# Changing an antibody Fv against UPF0235 protein F1847_02835

Target, from Thermodesulfobacterium: MVLEVKVHPEKKKDRVLGYKLPNFLEVELRAKPQNNQANEALKQLLSTIFKISEGQIKIIKGKTQPKKLVNLEGLDQSQFEVYIKKFLKKE

Starting Fv: VH: QVQLVESGPALVKPTQTLTLTCSFSGFSLSTSDVGVSWIRQPPGKALEWLALIIIDDYKAYSSSLKTRLTISKDTSKSQVVLTMTNMDPVDTATYYCARTYFYEGVDDFAIDLWGRGTLVTVSS VL: QPVLTQPPSASGTPGQRVTISCSGSSSLTESSAVSWYQQVPGTAPKLLIYGNSNRPSGVPDRFSGSKSATSASLAISGLQSEDEADYYCAAEDSDRMAITVFGGGTKLTVL

Co-folded model of the target and the binder:
Amino acid sequence: MVLEVKVHPEKKKDRVLGYKLPNFLEVELRAKPQNNQANEALKQLLSTIFKISEGQIKIIKGKTQPKKLVNLEGLDQSQFEVYIKKFLKKE
Amino acid sequence: QVQLVESGPALVKPTQTLTLTCSFSGFSLSTSDVGVSWIRQPPGKALEWLALIIIDDYKAYSSSLKTRLTISKDTSKSQVVLTMTNMDPVDTATYYCARTYFYEGVDDFAIDLWGRGTLVTVSS
Amino acid sequence: QPVLTQPPSASGTPGQRVTISCSGSSSLTESSAVSWYQQVPGTAPKLLIYGNSNRPSGVPDRFSGSKSATSASLAISGLQSEDEADYYCAAEDSDRMAITVFGGGTKLTVL
Repeated sequence: MVLEVKVHPEKKKDRVLGYKLPNFLEVELRAKPQNNQANEALKQLLSTIFKISEGQIKIIKGKTQPKKLVNLEGLDQSQFEVYIKKFLKKE
Repeated sequence: QVQLVESGPALVKPTQTLTLTCSFSGFSLSTSDVGVSWIRQPPGKALEWLALIIIDDYKAYSSSLKTRLTISKDTSKSQVVLTMTNMDPVDTATYYCARTYFYEGVDDFAIDLWGRGTLVTVSS
Repeated sequence: QPVLTQPPSASGTPGQRVTISCSGSSSLTESSAVSWYQQVPGTAPKLLIYGNSNRPSGVPDRFSGSKSATSASLAISGLQSEDEADYYCAAEDSDRMAITVFGGGTKLTVL
């Protein structure tokens, strides 16, 4: 599935701030925005949340922008909702 | 050879739902860098973008028309379908389907191949 | 929806250079990418420029694009009679991803 992701780099922790159905996610990352650091940290975070490999995660658009379109190969909308709710229960 | 062809009614009455089909060949909607868009143009007026569909049914709609528009695809038939509800005479236009391509190096979607268009007249 | 503004008309003589502006103070940001389309009367539009300044294969190099933060420009050098057409700029909406907005169009007359 394709997500719209809003990224806030250079924060204290990699975490999810919130989500909106069907396909929006807002996150904070410790990584800097330069040299693909935030994008690699984003892929690592999404891999952890959704239990998919980083190779299944492609940033389609917005590689240098805080708003991104990200393809999560092998994930559907119902799985998105289940995994994000489980992750947020851990705070 | 890459080709897109629009089909649908030439005449629609006010309040009816318009259904347009885009039949395409020479490419597929199997990657995230290719999509199909719909654009319309009232006679003598400017182009107006309507909708886009890409891989995994990601969809975007014109903000002013989003409540009236639905876009869908049938990859087995190489078709994209647009529906537009509650048609009005101001919706009289040539409707184009077009290939939209993502140019990664410049982070830009652009409409690189256009169908010939189909005129839809909305008249009571 | 944000509006991209183009002059409604432009004109030139063969061999001259003509520019067509596209402005949108709320629609174009520093990071926005602008595309340009040519529409010969009675035909479908054709892509001329993508990503502010790139030409697809088959577009002559006398067509060029440029962009500043809130303004974009299409230049046509060595103007020819076949360049008489309508020209549209387009960009992604500043607030919403994957939504395209068109300018109002410019009718170019070759005198």

The site combines target strands (V2, E4, N23, K58, I60, K61, K67 to L69, N71) with the loop from G62 to Q65, mixing lysines with hydrophobic patches. Antibody residues carry H: (heavy) or L: (light), and target residues have no prefix. Numbering runs sequentially along each chain.

All structures and binding effects here are computed, not measured. Each design is compared with the incumbent, the best so far, beginning with the starting Fv.

## Design 1: S to P at position L:94

What does proline do in CDR-L3?

Prediction: It scores level with the incumbent, which stays. The serine has no steady target contact; with proline, the backbone hydrogen-bonds to K67, without evident benefit.

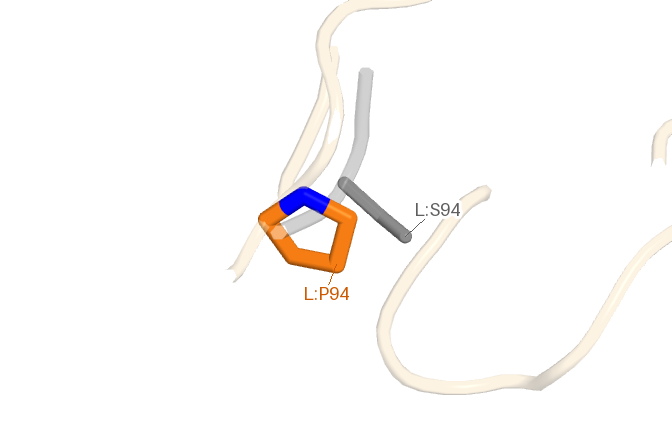
S to P at L:94, with no target residue near enough to draw; close-ups show old side chains gray, new ones orange and target residues blue. Throughout, dashed lines are the polar contacts of just the one model drawn; a bond that most other predictions lack is treated as absent in the text.

## Design 2: E to I at position H:104, D to W at position L:95

What if two CDR3 acids become hydrophobic?

Prediction: The design is predicted to bind far more weakly and is dropped. H:E104 normally forms a salt bridge with K63, and the L:D95 backbone hydrogen-bonds to K67. No reliable structure emerges; lost charge or added bulk could be responsible.

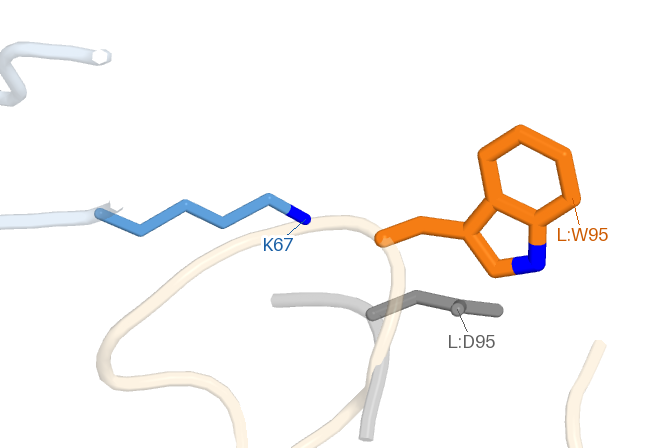
D to W at L:95, beside K67.

## Design 3: D to L at position H:56, Y to V at position H:58

How do aliphatic side chains fare in CDR-H2?

Prediction: The pair scores far below the incumbent, with its placement uncertain. H:D56 originally contacts M1, while H:Y58 lies against V2, E4 and L69 and hydrogen-bonds to E4. Valine lacks tyrosine's reach and hydroxyl, a possible explanation.

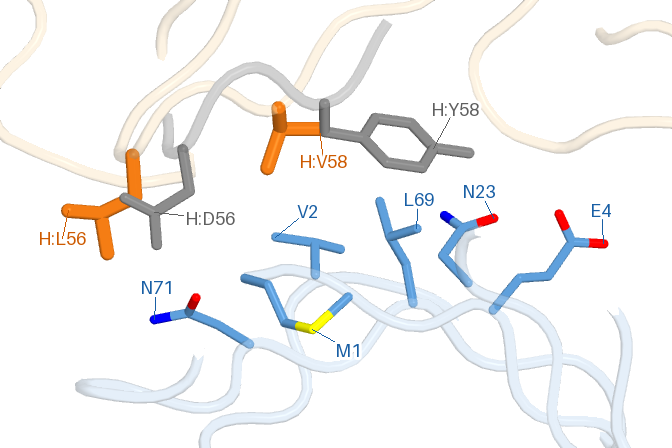
The changes at H:56 and H:58, with M1, V2, E4 and L69.

## Design 4: D to E at position H:107, S to Y at position L:31

What follows from a longer CDR-H3 acid and a CDR-L1 aromatic?

Prediction: Predicted affinity decreases sharply, and no dependable binding geometry appears. H:D107 pairs with K61 and hydrogen-bonds to the G62 backbone, whereas L:S31 only grazes Q65. Glutamate may overshoot, though the tyrosine could also interfere.

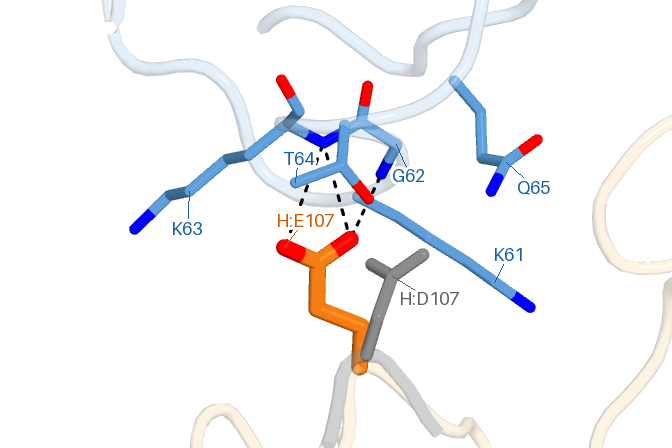
D to E at H:107, beside K61 through Q65.

## Design 5: S to I at position H:32, E to Q at position L:92

What happens with a larger CDR-H1 residue and a neutralized CDR-L3 acid?

Prediction: Predicted binding is about unchanged, so the incumbent stays. Isoleucine extends serine's I60 contact to K58 and N71, and H:F109 reaches L69. Glutamine touches K61 but loses the salt bridge. Gains and losses may cancel.

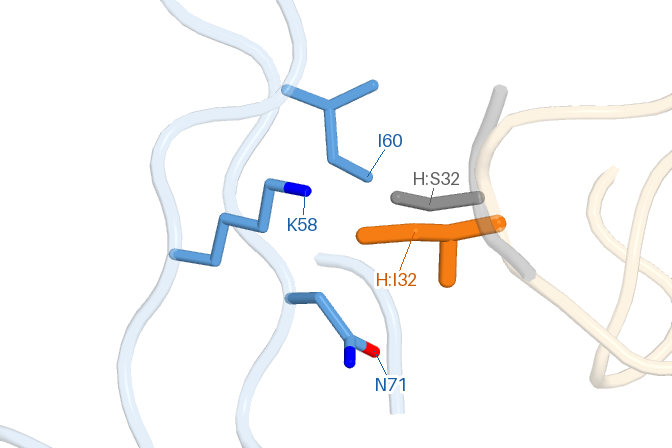
S to I at H:32, with K58, I60 and N71.

## Design 6: S to D at position L:31, S to T at position L:32

How does CDR-L1 respond to these polar replacements?

Prediction: The pair scores about the same and is not kept. L:D31 meets Q65 more fully than serine does, while L:32 still lacks steady contact. H:D108 gains a salt bridge with K61, to no apparent advantage.

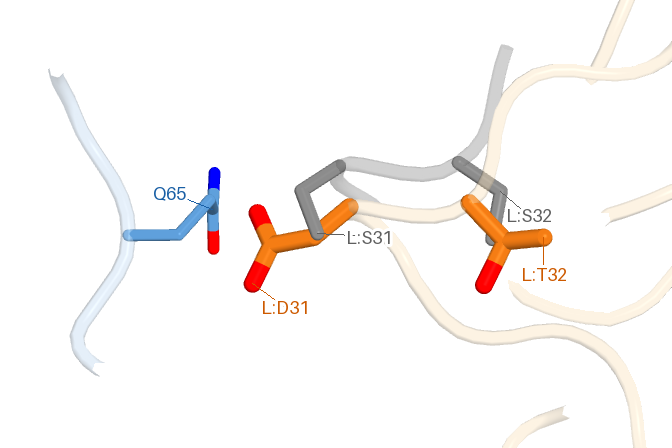
The changes at L:31 and L:32, near Q65.

## Design 7: S to R at position H:32, F to W at position H:102

What if both residues against I60 grow?

Prediction: The design is predicted to bind much worse, with no trustworthy arrangement. The original serine touches I60, and the CDR-H3 phenylalanine covers I60 and K61. Crowding is plausible, as is repulsion between arginine and K58.

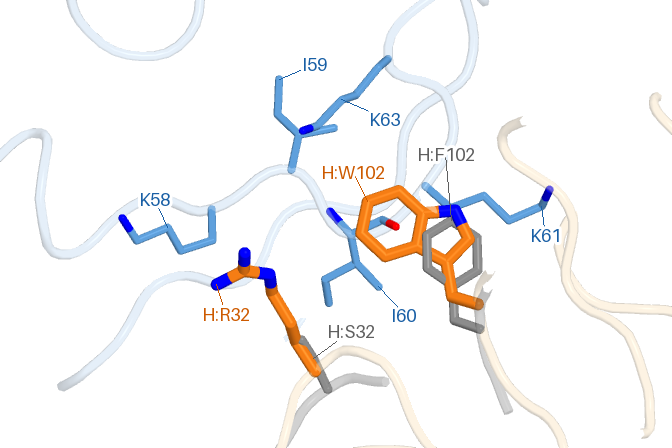
The changes at H:32 and H:102, with K58, I60 and K61.

## Design 8: I to V at position H:55, Y to D at position H:58

How do these smaller CDR-H2 residues fare?

Prediction: They score far below the incumbent, leaving the binding geometry unresolved. H:I55 only brushes V2, so suspicion falls on H:58, where aspartate removes the ring and could put negative charge near E4.

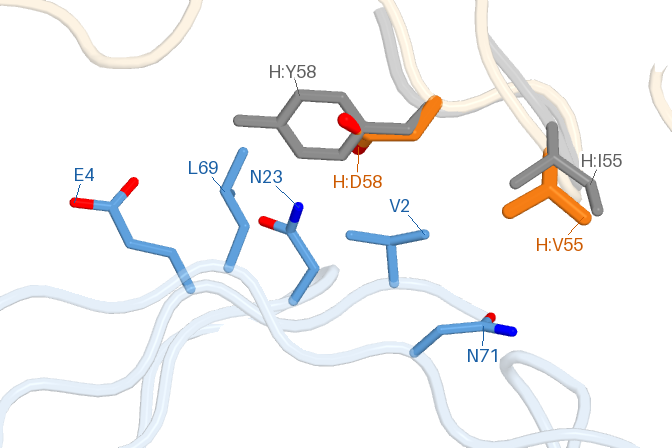
The changes at H:55 and H:58, with V2, E4 and L69.

## Design 9: S to D at position L:31

What does this aspartate do alone?

Prediction: Predicted affinity holds steady, and the incumbent remains. The faint Q65 contact again becomes fuller, but apparently contributes little.

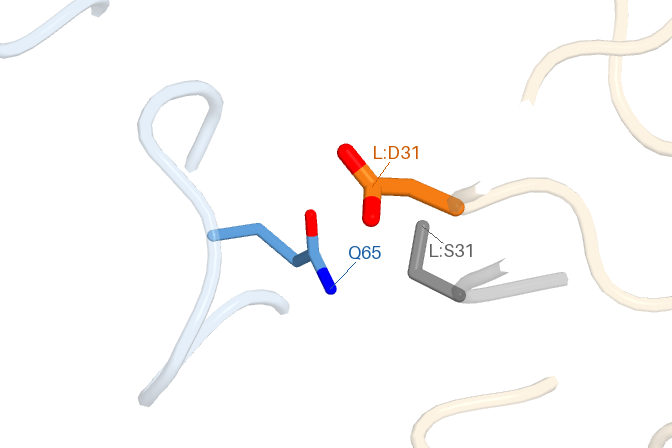
S to D at L:31, beside Q65.

## Design 10: S to T at position H:32, I to V at position L:99

What comes of adding a methyl group in CDR-H1 and removing one in CDR-L3?

Prediction: The design is predicted to bind more tightly and becomes the incumbent. Threonine keeps the I60 contact, adds N71 and hydrogen-bonds to K58. L:99 has no steady contact either way. Threonine's mix of methyl and hydroxyl is the likelier cause, although it is not tested alone.

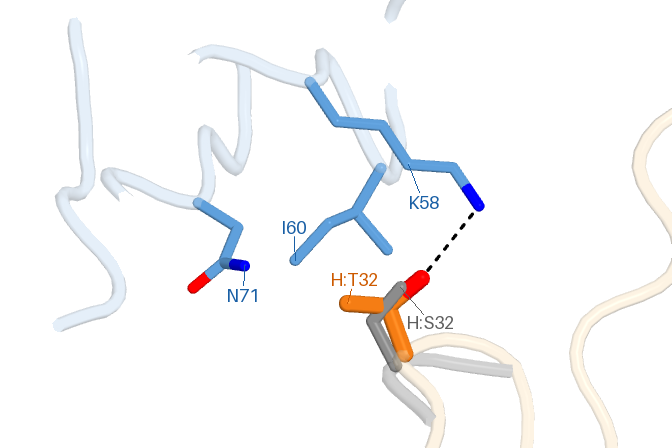
S to T at H:32, with K58, I60 and N71.

## Design 11: T to V at position H:32, D to Q at position L:95

What if H:32 trades hydroxyl for methyl while L:95 turns neutral?

Prediction: Predicted affinity decreases, so both changes are dropped. Valine retains I60 and N71 but cannot hydrogen-bond to K58. Either L:95 residue merely skims K67, which suggests the hydroxyl matters.

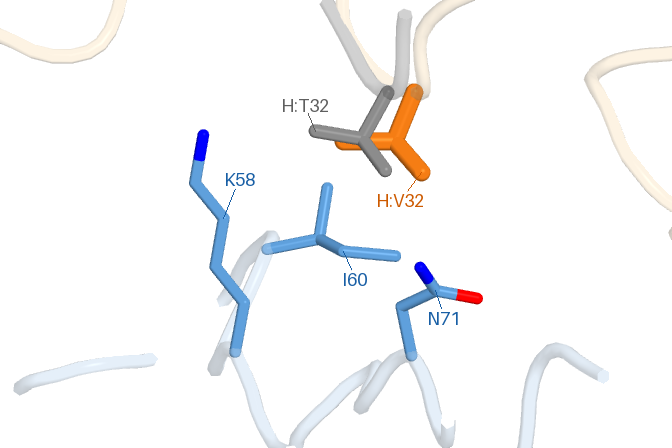
T to V at H:32, with K58, I60 and N71.

## Design 12: A to V at position H:60, A to L at position L:98

What happens when alanines in CDR-H2 and CDR-L3 grow?

Prediction: The pair is predicted to stabilize the complex greatly, making a new incumbent. Neither alanine steadily touches the target, nor does H:V60, but L:L98 reaches L69, plausibly burying hydrophobic surface. H:D107 shifts from K61 toward G62 and the K63 backbone, H:F102 leaves K61, and H:T32 settles against K58. The gain belongs to the pair.

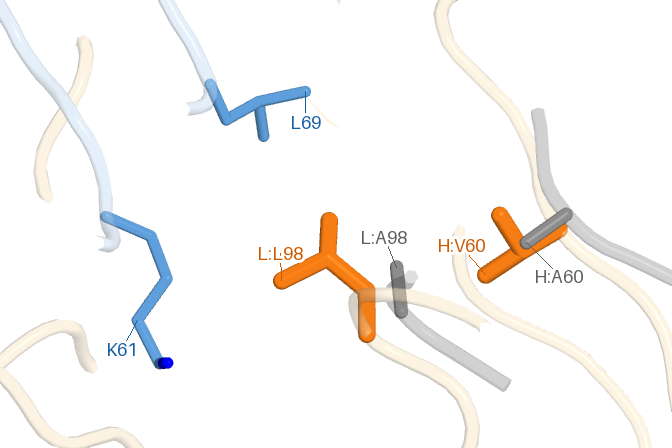
The changes at H:60 and L:98, with K61 and L69.

## Design 13: I to F at position H:55, F to Y at position H:109

How do a CDR-H2 ring and a CDR-H3 hydroxyl fare?

Prediction: They are predicted to destabilize the complex greatly and are discarded. H:F55 presses on V2, I60 and N71, which isoleucine only grazes, while H:109 stays against K61. Despite new backbone hydrogen bonds elsewhere, H:Y58 loses E4 and H:D56 loses its bond to N71. The new ring may displace its neighbors.

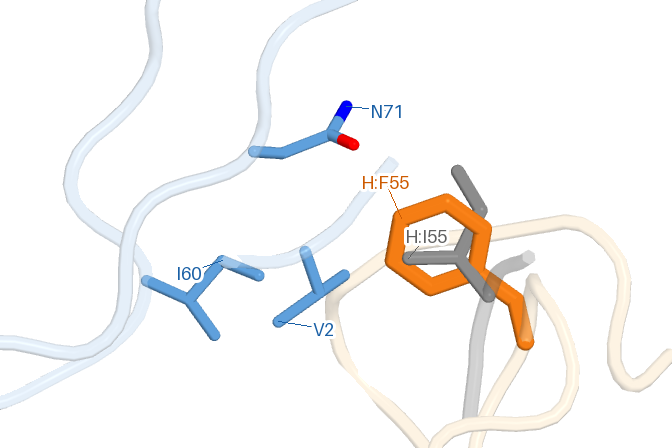
I to F at H:55, with V2, I60 and N71.

## Design 14: E to D at position H:104, D to E at position H:107

What if these CDR-H3 acids swap lengths?

Prediction: The swap scores far below the incumbent. Shortened H:104 keeps its salt bridge with K63 but loses K58. Lengthened H:107 loses all steady contact, including hydrogen bonds along the G62 to T64 backbone. Charge is conserved, so reach probably matters.

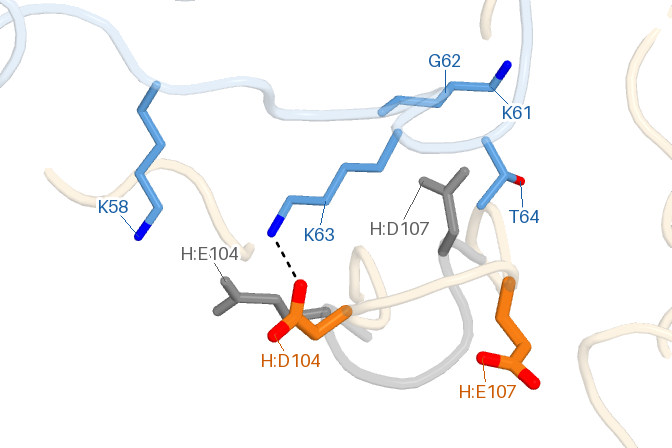
The changes at H:104 and H:107, with K58, G62, K63 and T64.

## Design 15: D to G at position H:56

What does removing this CDR-H2 side chain do?

Prediction: The design is predicted to bind better and becomes the incumbent. Aspartate's hydrogen bonds to M1 and N71 give way to a glancing V2 contact, while H:E104 lies closer against K63. These contacts hardly explain the gain; glycine may ease loop strain or avoid the cost of burying a charge.

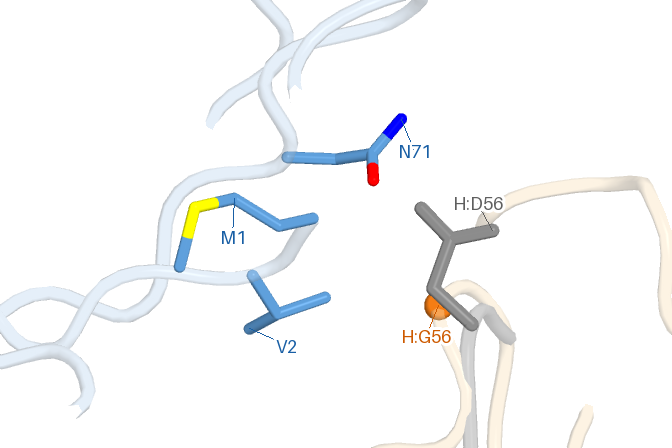
D to G at H:56, with M1, V2 and N71.

## Design 16: G to W at position H:56, Y to R at position H:58

How do tryptophan and arginine fare in CDR-H2?

Prediction: The design is predicted to bind far more weakly and is not kept. Tryptophan contacts M1, V2 and N71. Arginine keeps V2 and forms a salt bridge with E4 but loses L69, and H:E104 loses its salt bridge with K58. The new contacts apparently cannot offset the missing tyrosine or added bulk.

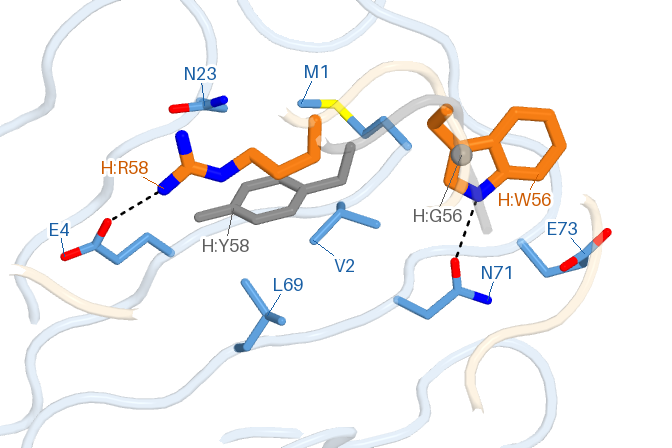
The changes at H:56 and H:58, with M1, V2, E4, L69 and N71.

## The final design

Design 15 is best overall and is predicted to bind far better than the start, with a confidently modelled interface. It carries H:T32, H:G56, H:V60, L:L98 and L:V99.

Final Fv: VH: QVQLVESGPALVKPTQTLTLTCSFSGFSLSTTDVGVSWIRQPPGKALEWLALIIIGDYKVYSSSLKTRLTISKDTSKSQVVLTMTNMDPVDTATYYCARTYFYEGVDDFAIDLWGRGTLVTVSS VL: QPVLTQPPSASGTPGQRVTISCSGSSSLTESSAVSWYQQVPGTAPKLLIYGNSNRPSGVPDRFSGSKSATSASLAISGLQSEDEADYYCAAEDSDRMLVTVFGGGTKLTVL

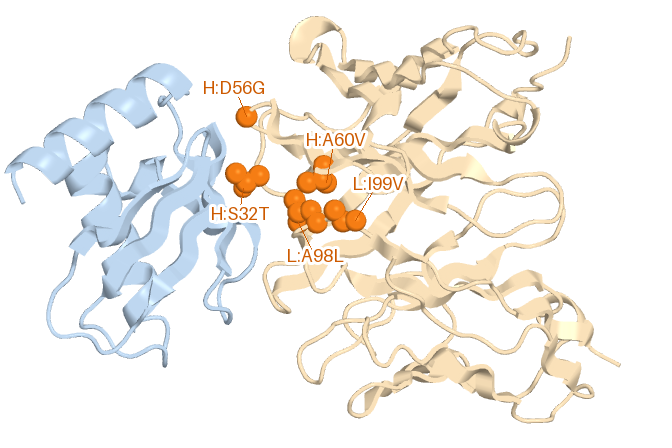
The final complex, target pale blue and binder pale orange, with changed side chains as orange spheres.

## What this target wants from a binder

The predictions favor hydrophobic cover along the strands: H:Y58 over V2 and L69 with its hydroxyl toward E4, H:F102 on I60, H:F109 on K61, L:M97 along K67 to L69, and L:L98 against K61 and L69. Threonine suits H:32, ending up against K58, I60 and N71, although its K58 hydrogen bond comes and goes.

They also favor well-placed acids: glutamate at H:104 spanning K58 and K63, the shorter aspartate at H:107 against the G62 to T64 backbone, and L:E92 paired with K61. Glycine is preferred at H:56, and valines at H:60 and L:99 accompany gains without steady target contact.

The predictions disfavor replacing H:Y58, altering the length of the CDR-H3 acids, and adding bulk at H:55, H:56 or H:102. These warnings all come from paired changes, so individual blame remains uncertain.